Side-chain edits in a minibinder against a DUF2314 domain

The binder covered a surface of the Gemmataceae DUF2314 domain-containing protein formed mainly by β-strands and their connecting loops. The last strand of the 94-residue binder ran between two target strands, while its helix and loops faced a neighbouring basic patch. All structures and changes in binding came from computation, not experiment.

Target: MRRFAIPVLVLAVFMGCKKGSVKNVSADDSQMNAAIANARGSVNSFIAALQAPNPNRMDFGIKMAFTQGQHTEHMWLDDVTYDGKRFHGILKNQPEKVRNVRYGQRVFVAPSQISDWMYVENGKLVGGYTIRVLRDAMSPRERAEFDKSVSFRFD

Starting binder: MKPKLYDFEIELPDGARYEANVVGGILSIQSAVDDDEEVYDEIEDLMEAIADDAIDELEKDDDDEKEFEVEFGGKTYKIRVTVKELDSTVTEHL

Computed backbone of the complex, before any changes:
């Protein structure tokens, strides 16, 4: 009487590590602080675009600061909606420093508390003030690699 | 001078716990609130009412933490505030 044991197949899922670009920046960086101020000062134009039906606009995003311990980490929210008081979004970056939030978590943020906003119109990035500062600081080779990694244009 | 983080752990009467902080005089609610907008509003209102006094009490005693029981809106909350210096380096995702 032969018994055949079914081998337990351990599925090793290859997780392609497509990590978004992350930079460490001084809290006193004047270009980044100006970019954050510009994003905050123009947030009503983002709200107007978010709330106006337009098939040429997509990929609405909000960036905000998360703080835990001695760390500050600015991360992007996707699936953004606005209820007249706060943005609601889904955290779409994997935290590297903070542990009080996780990828895919739903988050609320007031317009005054954002650090950036973006959307894509006809394939072109609108907003993304902090993205532009960080990209401008890249070497030509690093910038070319970054531009390949995103689905939008800057010009 | 390094900026200070005032971290608030807030316990509601039902035992639910939330986190808010104040950096540079700016309040931010940092924890998930289970998609419940009413709870977010409750925490924001509480923090606007008590954050400055809690920070003043913490700094008066030169302690790095203090605990309070606070009555607000007919409810009793347990508040724990701590202070830490933030790292001068910030992590930015593109």
């Amino acid at each position: 009487m032969r018994r055949f044991a079914i081998p337990v197949l351990v599925l090793a899922v290859f997780m392609g590590c497509k990590k978004g670009s992350v930079k460490n920046v001084s809290a006193d960086d004047s270009q980044m602080n100006a970019a954050i101020a510009n994003a905050r000062g123009s947030v009503n134009s983002f709200i107007a675009a978010l709330q106006a039906p337009n098939p040429n606009r997509m990929d609405f995003g909000i960036k905000m600061a998360f703080t835990q311990g001695q760390h500050t980490e600015h991360m992007w929210l996707d699936d953004v909606t606005y209820d007249g008081k706060r943005f609601h979004g889904i955290l779409k970056n994997q935290p590297e420093k903070v542990r009080n939030v996780r990828y895919g978590q739903r988050v609320f943020v007031a317009p005054s508390q954002i650090s950036d906003w973006m959307y894509v119109e006809n394939g072109k990035l609108v907003g993304g003030y902090t993205i532009r500062v960080l990209r401008d600081a890249m070497s030509p080779r690093e910038r070319a690699e970054f531009d390949k990694s995103v689905s939008f244009r800057f010009d | 001078m390094k900026p200070k983080l005032y971290d608030f752990e807030i316990e509601l009467p039902d035992g639910a716990r939330y986190e808010a902080n104040v950096v540079g005089g700016i309040l931010s609610i940092q924890s998930a609130v289970d998609d419940d907008e009413e709870v977010y509003d409750e925490i924001e209102d509480l923090m606007e009412a008590i954050a400055d006094d809690a920070i003043d009490e913490l700094e008066k005693d030169d302690d790095d933490e203090k605990e309070f029981e606070v009555e607000f809106g007919g409810k009793t909350y347990k508040i724990r505030v701590t202070v830490k210096e933030l790292d001068s380096t910030v992590t930015e995702h593109l």

Each candidate was built on, and compared with, the best design so far, termed the baseline. Because edits came in groups, explanations involving any single edit are inferences.

Candidate 1. Q30V/E37V was predicted to improve binding and became the baseline. Binder loop residue 30 traded a backbone hydrogen bond from target Thr67 for contact with Asn100. In the binder helix, Val37 stayed against target Phe108 and gave up a salt bridge to Arg86, but also removed a negative charge near Asp83, plausibly relieving repulsion.

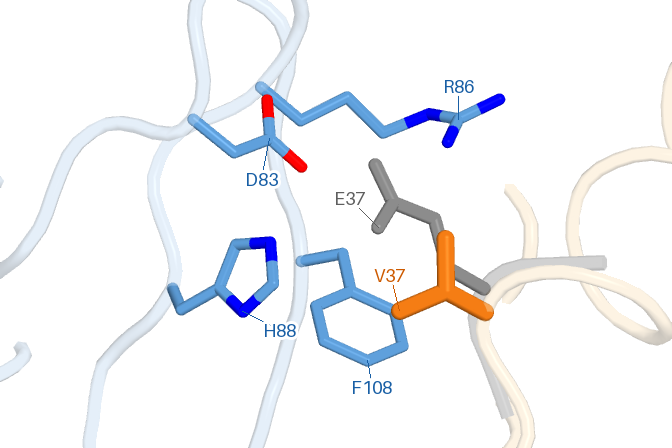
E37V beside target Asp83, Arg86 and Phe108, with the old side chain gray, the new one orange and target residues blue. The close-ups each come from a single predicted structure, whose polar contacts are dashed; a bond that most other predictions lack is treated as absent in the text.

Candidate 2. With A32E/D41Q/E44Y, predicted affinity decreased, and the baseline was kept. Binder Glu32 gained a salt bridge to target Arg102, but helix residues 41 and 44 lost theirs to target Lys85 and Arg86. The hydrogen bond from binder Gln41 to Arg86 was apparently a poor substitute for charge pairing.

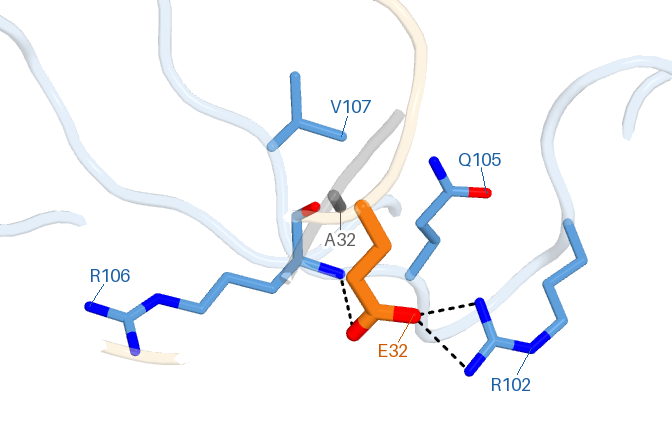
A32E with target Arg102, Gln105, Arg106 and Val107.

Candidate 3. E85S/D87S/L94E was predicted to impair binding severely and was discarded. The complex could not be modelled reliably, leaving the new contacts unknown. Binder Glu85 and Asp87 had engaged target Gln70, and the terminal Leu94 had nestled among target Ile131, Leu134, Met138 and Phe146, a hydrophobic site likely to resist a carboxylate.

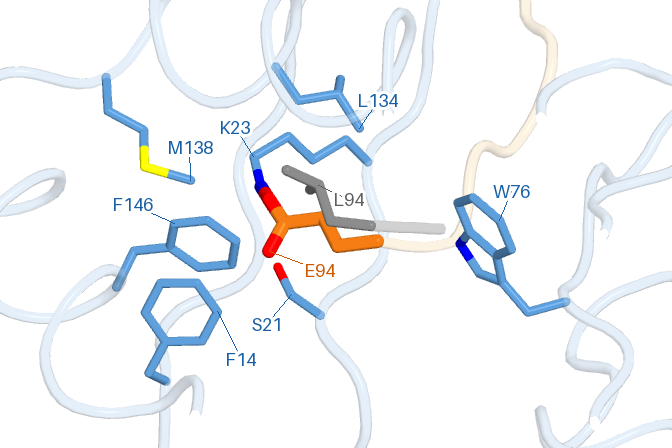
L94E with target Trp76, Leu134, Met138 and Phe146.

Candidate 4. L5A/L86A/H93K was predicted to bind worse and was not retained. The binder's alanines scarcely reached the target loop around Gly69 and Gln70, which the leucines had covered. On the binder's last strand, Lys93 formed a salt bridge with target Glu96 but lost histidine's contacts with Glu73. Reduced packing may have outweighed the new ion pair.

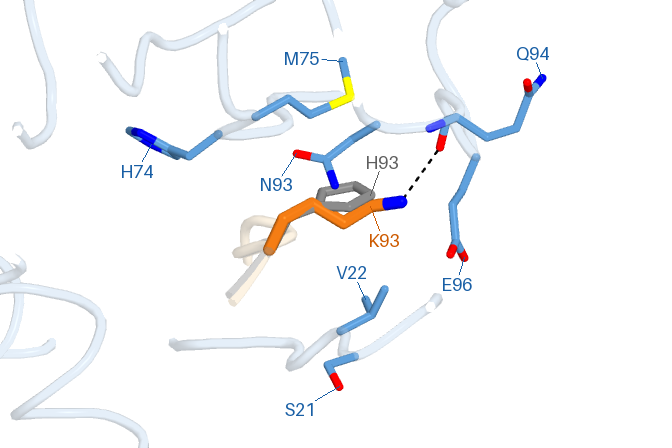
H93K with target Val22, Met75, Asn93 and Glu96.

Candidate 5. For E19N/L27I/E44I, the modelled interface deteriorated markedly, so the baseline stood. Binder Asn19 did not maintain glutamate's hydrogen bond to target Asn100, while residue 27 remained peripheral. Binder Ile44 touched target Gln113 instead of pairing with Lys85 and Arg86, again suggesting that the helix benefited from an acid here.

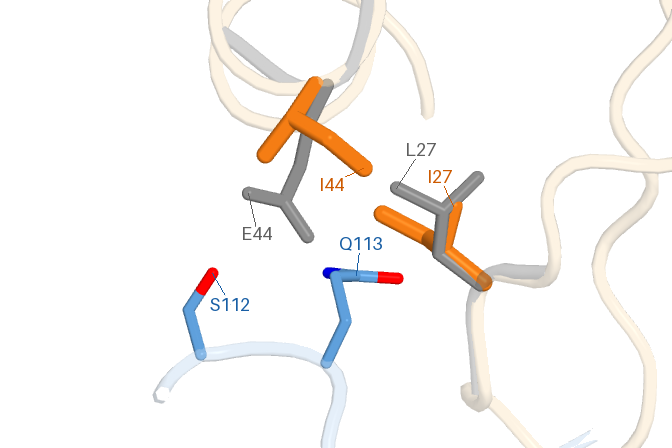
E44I and L27I near target Ser112 and Gln113, with the old binder superimposed on the new pose.

Candidate 6. D41S/E44Q/V90S was predicted to be strongly deleterious and was dropped. Both helix positions lost their salt bridges, and a new one from binder Asp45 to target Lys85 did not appear to compensate. Binder Ser90 preserved strand pairing with target Val25 but lacked valine's nonpolar contacts with Val25 and Ala27.

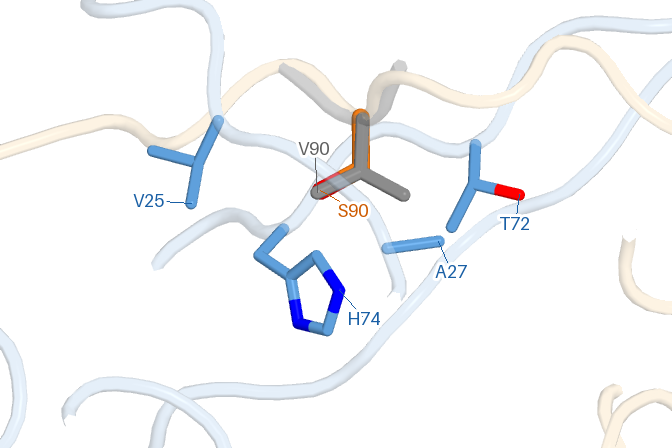
V90S with target Val25, Ala27, Thr72 and His74.

Candidate 7. With E19F/K84H/H93F, predicted affinity increased, and these edits were carried forward. Binder Phe93 lost the hydrogen bond to target Glu73 but spread against Val22, Glu73, His74, Met75, Asn93 and Glu96, suggesting that a broad ring suited this site. Binder Phe19 still touched target Asn100, without hydrogen bonding, and binder His84 maintained contact with target Gly69.

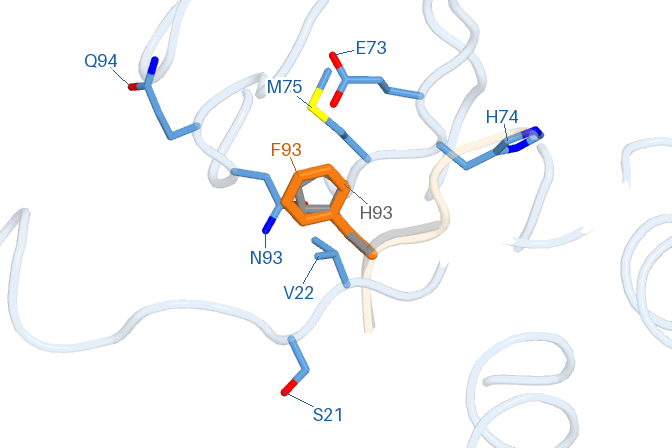
H93F with target Val22, Glu73, His74, Met75 and Asn93.

Candidate 8. D7T/E92T was predicted to bind far worse and was set aside. Binder Thr7 lost aspartate's hydrogen bond to the target Gly69 backbone. On the last strand, binder Thr92 reduced a salt bridge with target Lys63 to a hydrogen bond and no longer reached Val25, Met32 or His74; it was probably too short for this site.

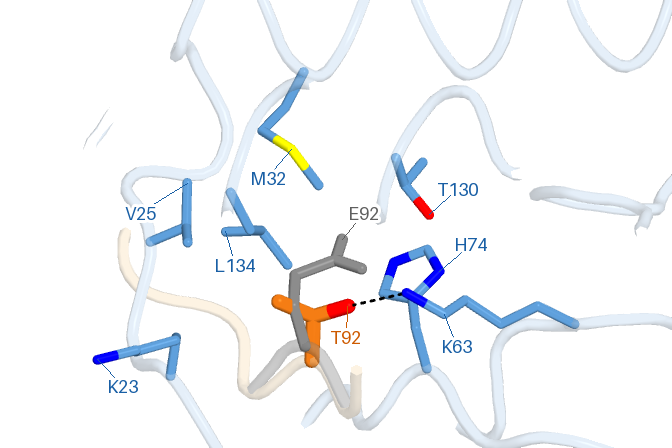
E92T with target Val25, Met32, Lys63 and His74.

Candidate 9. D35E/F93M was predicted to impair binding, leaving the baseline unchanged. Despite retaining its charge, binder loop residue 35 lost the salt bridge to target Arg106, implying that length mattered. Binder Met93 kept the backbone hydrogen bonds but covered less than the ring had, no longer lying against target Glu73, His74 or Glu96.

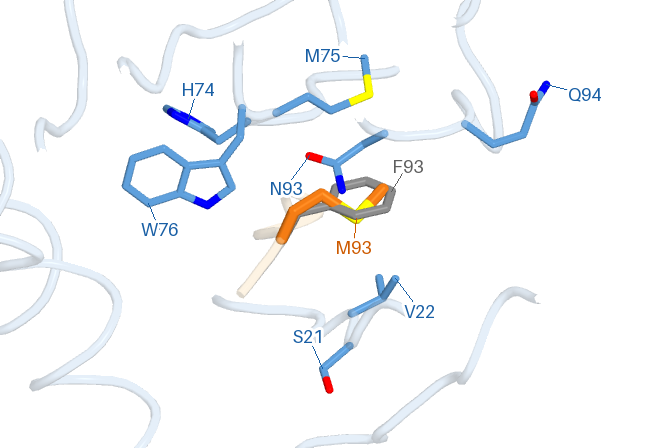
F93M with target Val22, His74, Met75 and Asn93.

Candidate 10. The modelled interface deteriorated with Y40R/D41E/L86A, and the edits were not kept. Binder Arg40 placed a positive charge beside target Arg86, against which tyrosine had rested. Binder Glu41 failed to reproduce aspartate's salt bridges, and binder Ala86 largely withdrew from target Gln70. The basic patch seemed to need well-placed acids rather than charge alone.

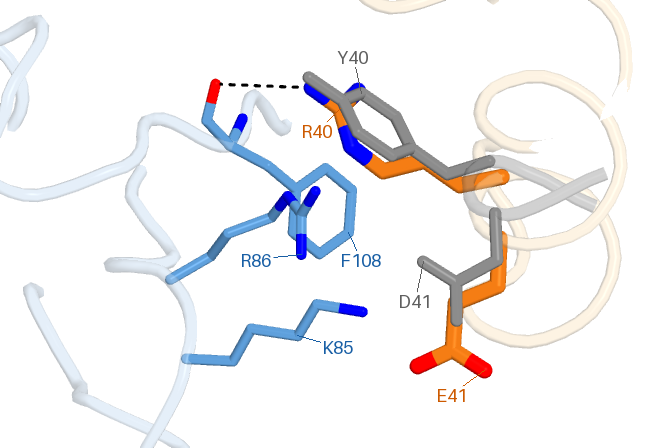
Y40R and D41E with target Lys85, Arg86 and Phe108.

Candidate 11. With D34W/V90F/L94W, predicted affinity decreased sharply, and the baseline remained. Binder Trp34 added contact with target Gly104, Gln105 and Arg106. However, binder Phe90 lost side-chain contact with target Val25, and binder Trp94, though reaching Met138, lost target Ile131 and the backbone hydrogen bond to Trp76. Both strand-end sites may have been too tight for aromatic rings.

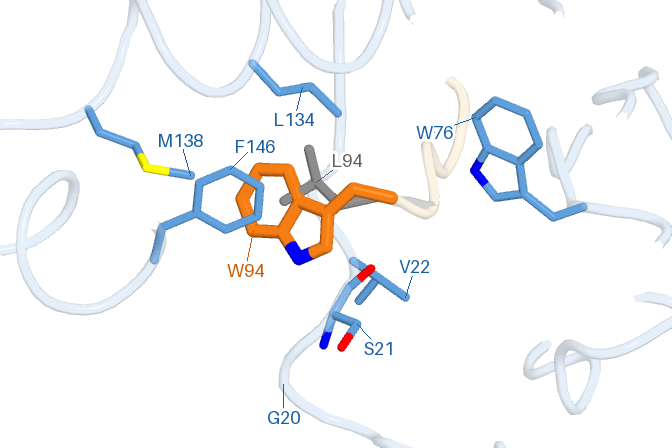
L94W with target Trp76, Leu134, Met138 and Phe146.

Candidate 12. V30Y/Y40F/E44K was predicted to be deleterious and was not adopted. Binder Tyr30 added contacts with target Met64, Phe66 and Thr67, and binder Phe40 kept tyrosine's partners. The likeliest cost was binder Lys44, which turned a salt bridge with target Arg86 into an encounter between like charges.

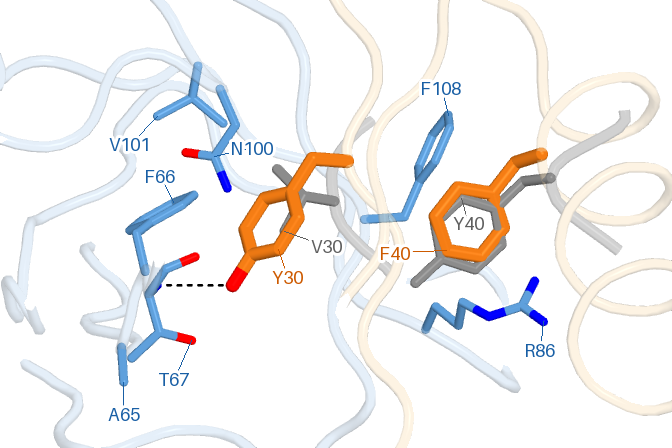
V30Y and Y40F with target Phe66, Thr67, Arg86, Asn100 and Phe108.

Candidate 13. L5S/S88D/E92Y was predicted to bind better and became the baseline. Binder Tyr92 gave up the salt bridge to target Lys63 and contact with Leu134, but kept Val25 and Met32, reached Ile36 and hydrogen-bonded to His74. A large, partly polar ring plausibly suited this mostly hydrophobic site. Binder Asp88 preserved the backbone link to target Ala27, while binder Ser5 only grazed target Thr67 and Gly69.

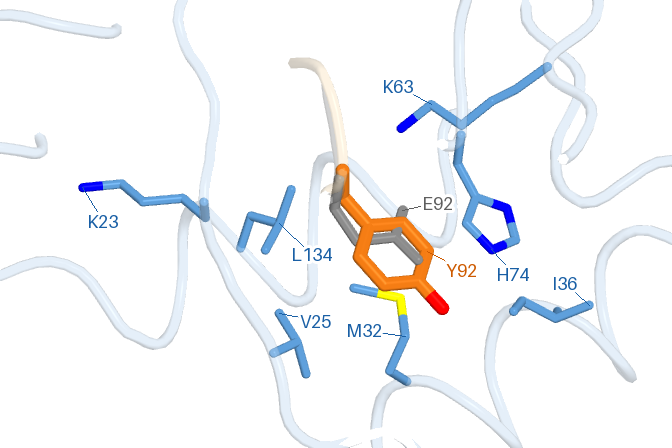
E92Y with target Val25, Met32, Ile36, Lys63 and His74.

Candidate 14. S28T/A51S/E67D was predicted to be neutral, so the baseline was retained. Binder residue 28 merely brushed the target near Gln113 before and after, and binder residues 51 and 67 had no persistent contacts. Conservative changes outside the main interface would be expected to matter little.

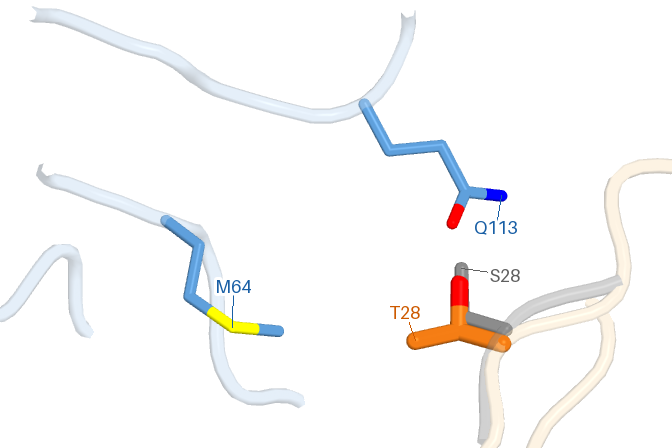
S28T with target Met64 and Gln113.

Candidate 15. Predicted affinity decreased with S5Q/L27A/D35N, which was discarded. Binder Gln5 gained a hydrogen bond to the target Gly69 backbone, but binder residue 27 lost its backbone link to target Gln113. Uncharged binder Asn35 touched target Phe108 rather than pairing with Arg106, consistent with a preference for aspartate.

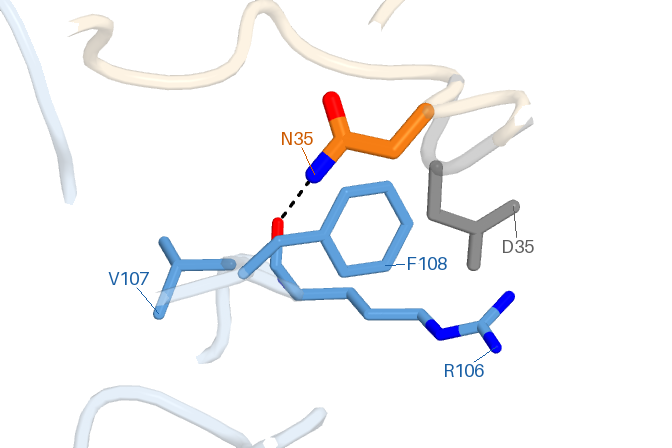
D35N with target Arg106, Val107 and Phe108.

Candidate 16. S28G/S31D/E85P was predicted to bind worse and was not carried forward. Binder residues 28 and 31 had been marginal, and binder Pro85 kept the backbone hydrogen bond to target Gln70, so direct contacts explained little. Glycine and proline may have disturbed the binder's strands; its Leu27 lost the link to target Gln113.

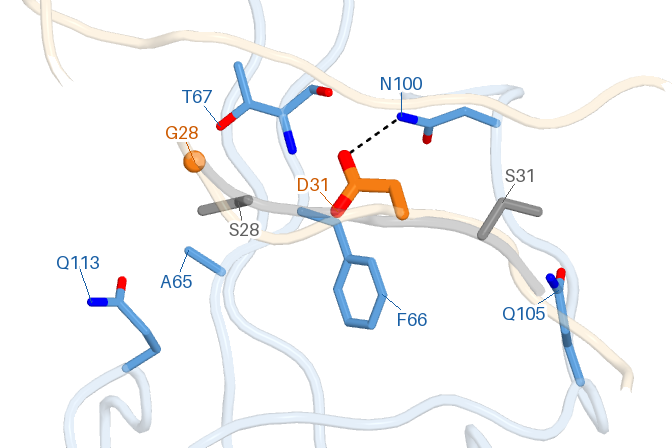
S31D and S28G with target Thr67, Asn100, Gln105 and Gln113.

Candidate 17. A32G/V90T/F93Y left predicted affinity essentially unchanged, and the baseline stood. Binder Tyr93 retained a ring and added hydrogen bonds to target Glu73 and the Gln94 and Glu96 backbones. Binder Thr90 kept valine's branched shape but lost target Ala27. Binder residue 32 stayed marginal, while nearby Asp35 lost its salt bridge to target Arg106. Gains and losses may have cancelled.

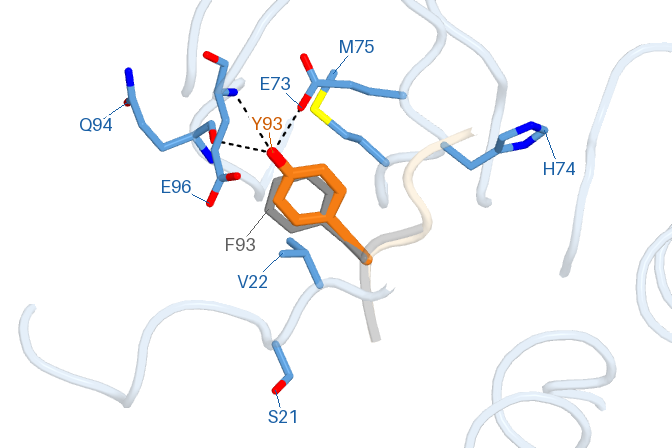
F93Y with target Val22, Glu73, Met75, Gln94 and Glu96.

The best design overall was candidate 13, carrying L5S/E19F/Q30V/E37V/K84H/S88D/E92Y/H93F. It was predicted to bind far better than the starting binder, and its interface was modelled with confidence.

Final binder: MKPKSYDFEIELPDGARYFANVVGGILSIVSAVDDDVEVYDEIEDLMEAIADDAIDELEKDDDDEKEFEVEFGGKTYKIRVTVHELDDTVTYFL

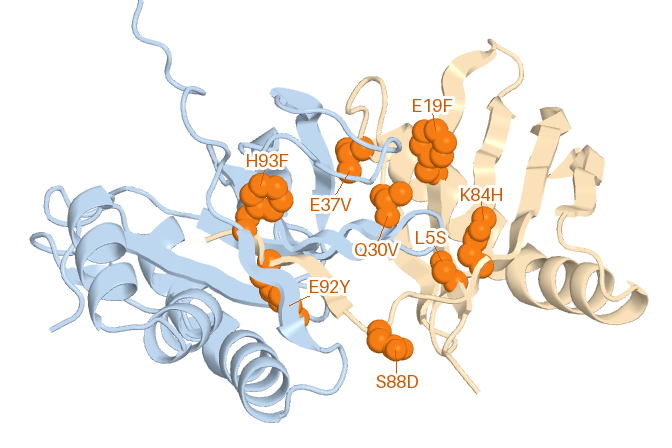
The final complex, with the target pale blue, the binder pale orange and side chains differing from the start as orange spheres.

On this target, the predictions favored a binder strand paired with target residues 21–27 and 72–76. Along it, they favored a small branched side chain at binder position 90, tyrosine at 92 toward target Met32 and Ile36, phenylalanine or tyrosine at 93 over target Val22 and Met75, and leucine at 94 against target Leu134 and Phe146. They also favored keeping binder Asp35 opposite target Arg106, binder Asp41 and Glu44 opposite target Lys85 and Arg86, and binder Tyr40 and Leu86 against target Phe108 and Gln70, respectively, with an uncharged residue at binder position 37.

The changes to avoid, all seen only in combination, were removing or lengthening those acids, placing positive charge near target Arg86, shortening binder residue 92, losing the ring at 93, and using serine or phenylalanine at 90 or glutamate or tryptophan at 94.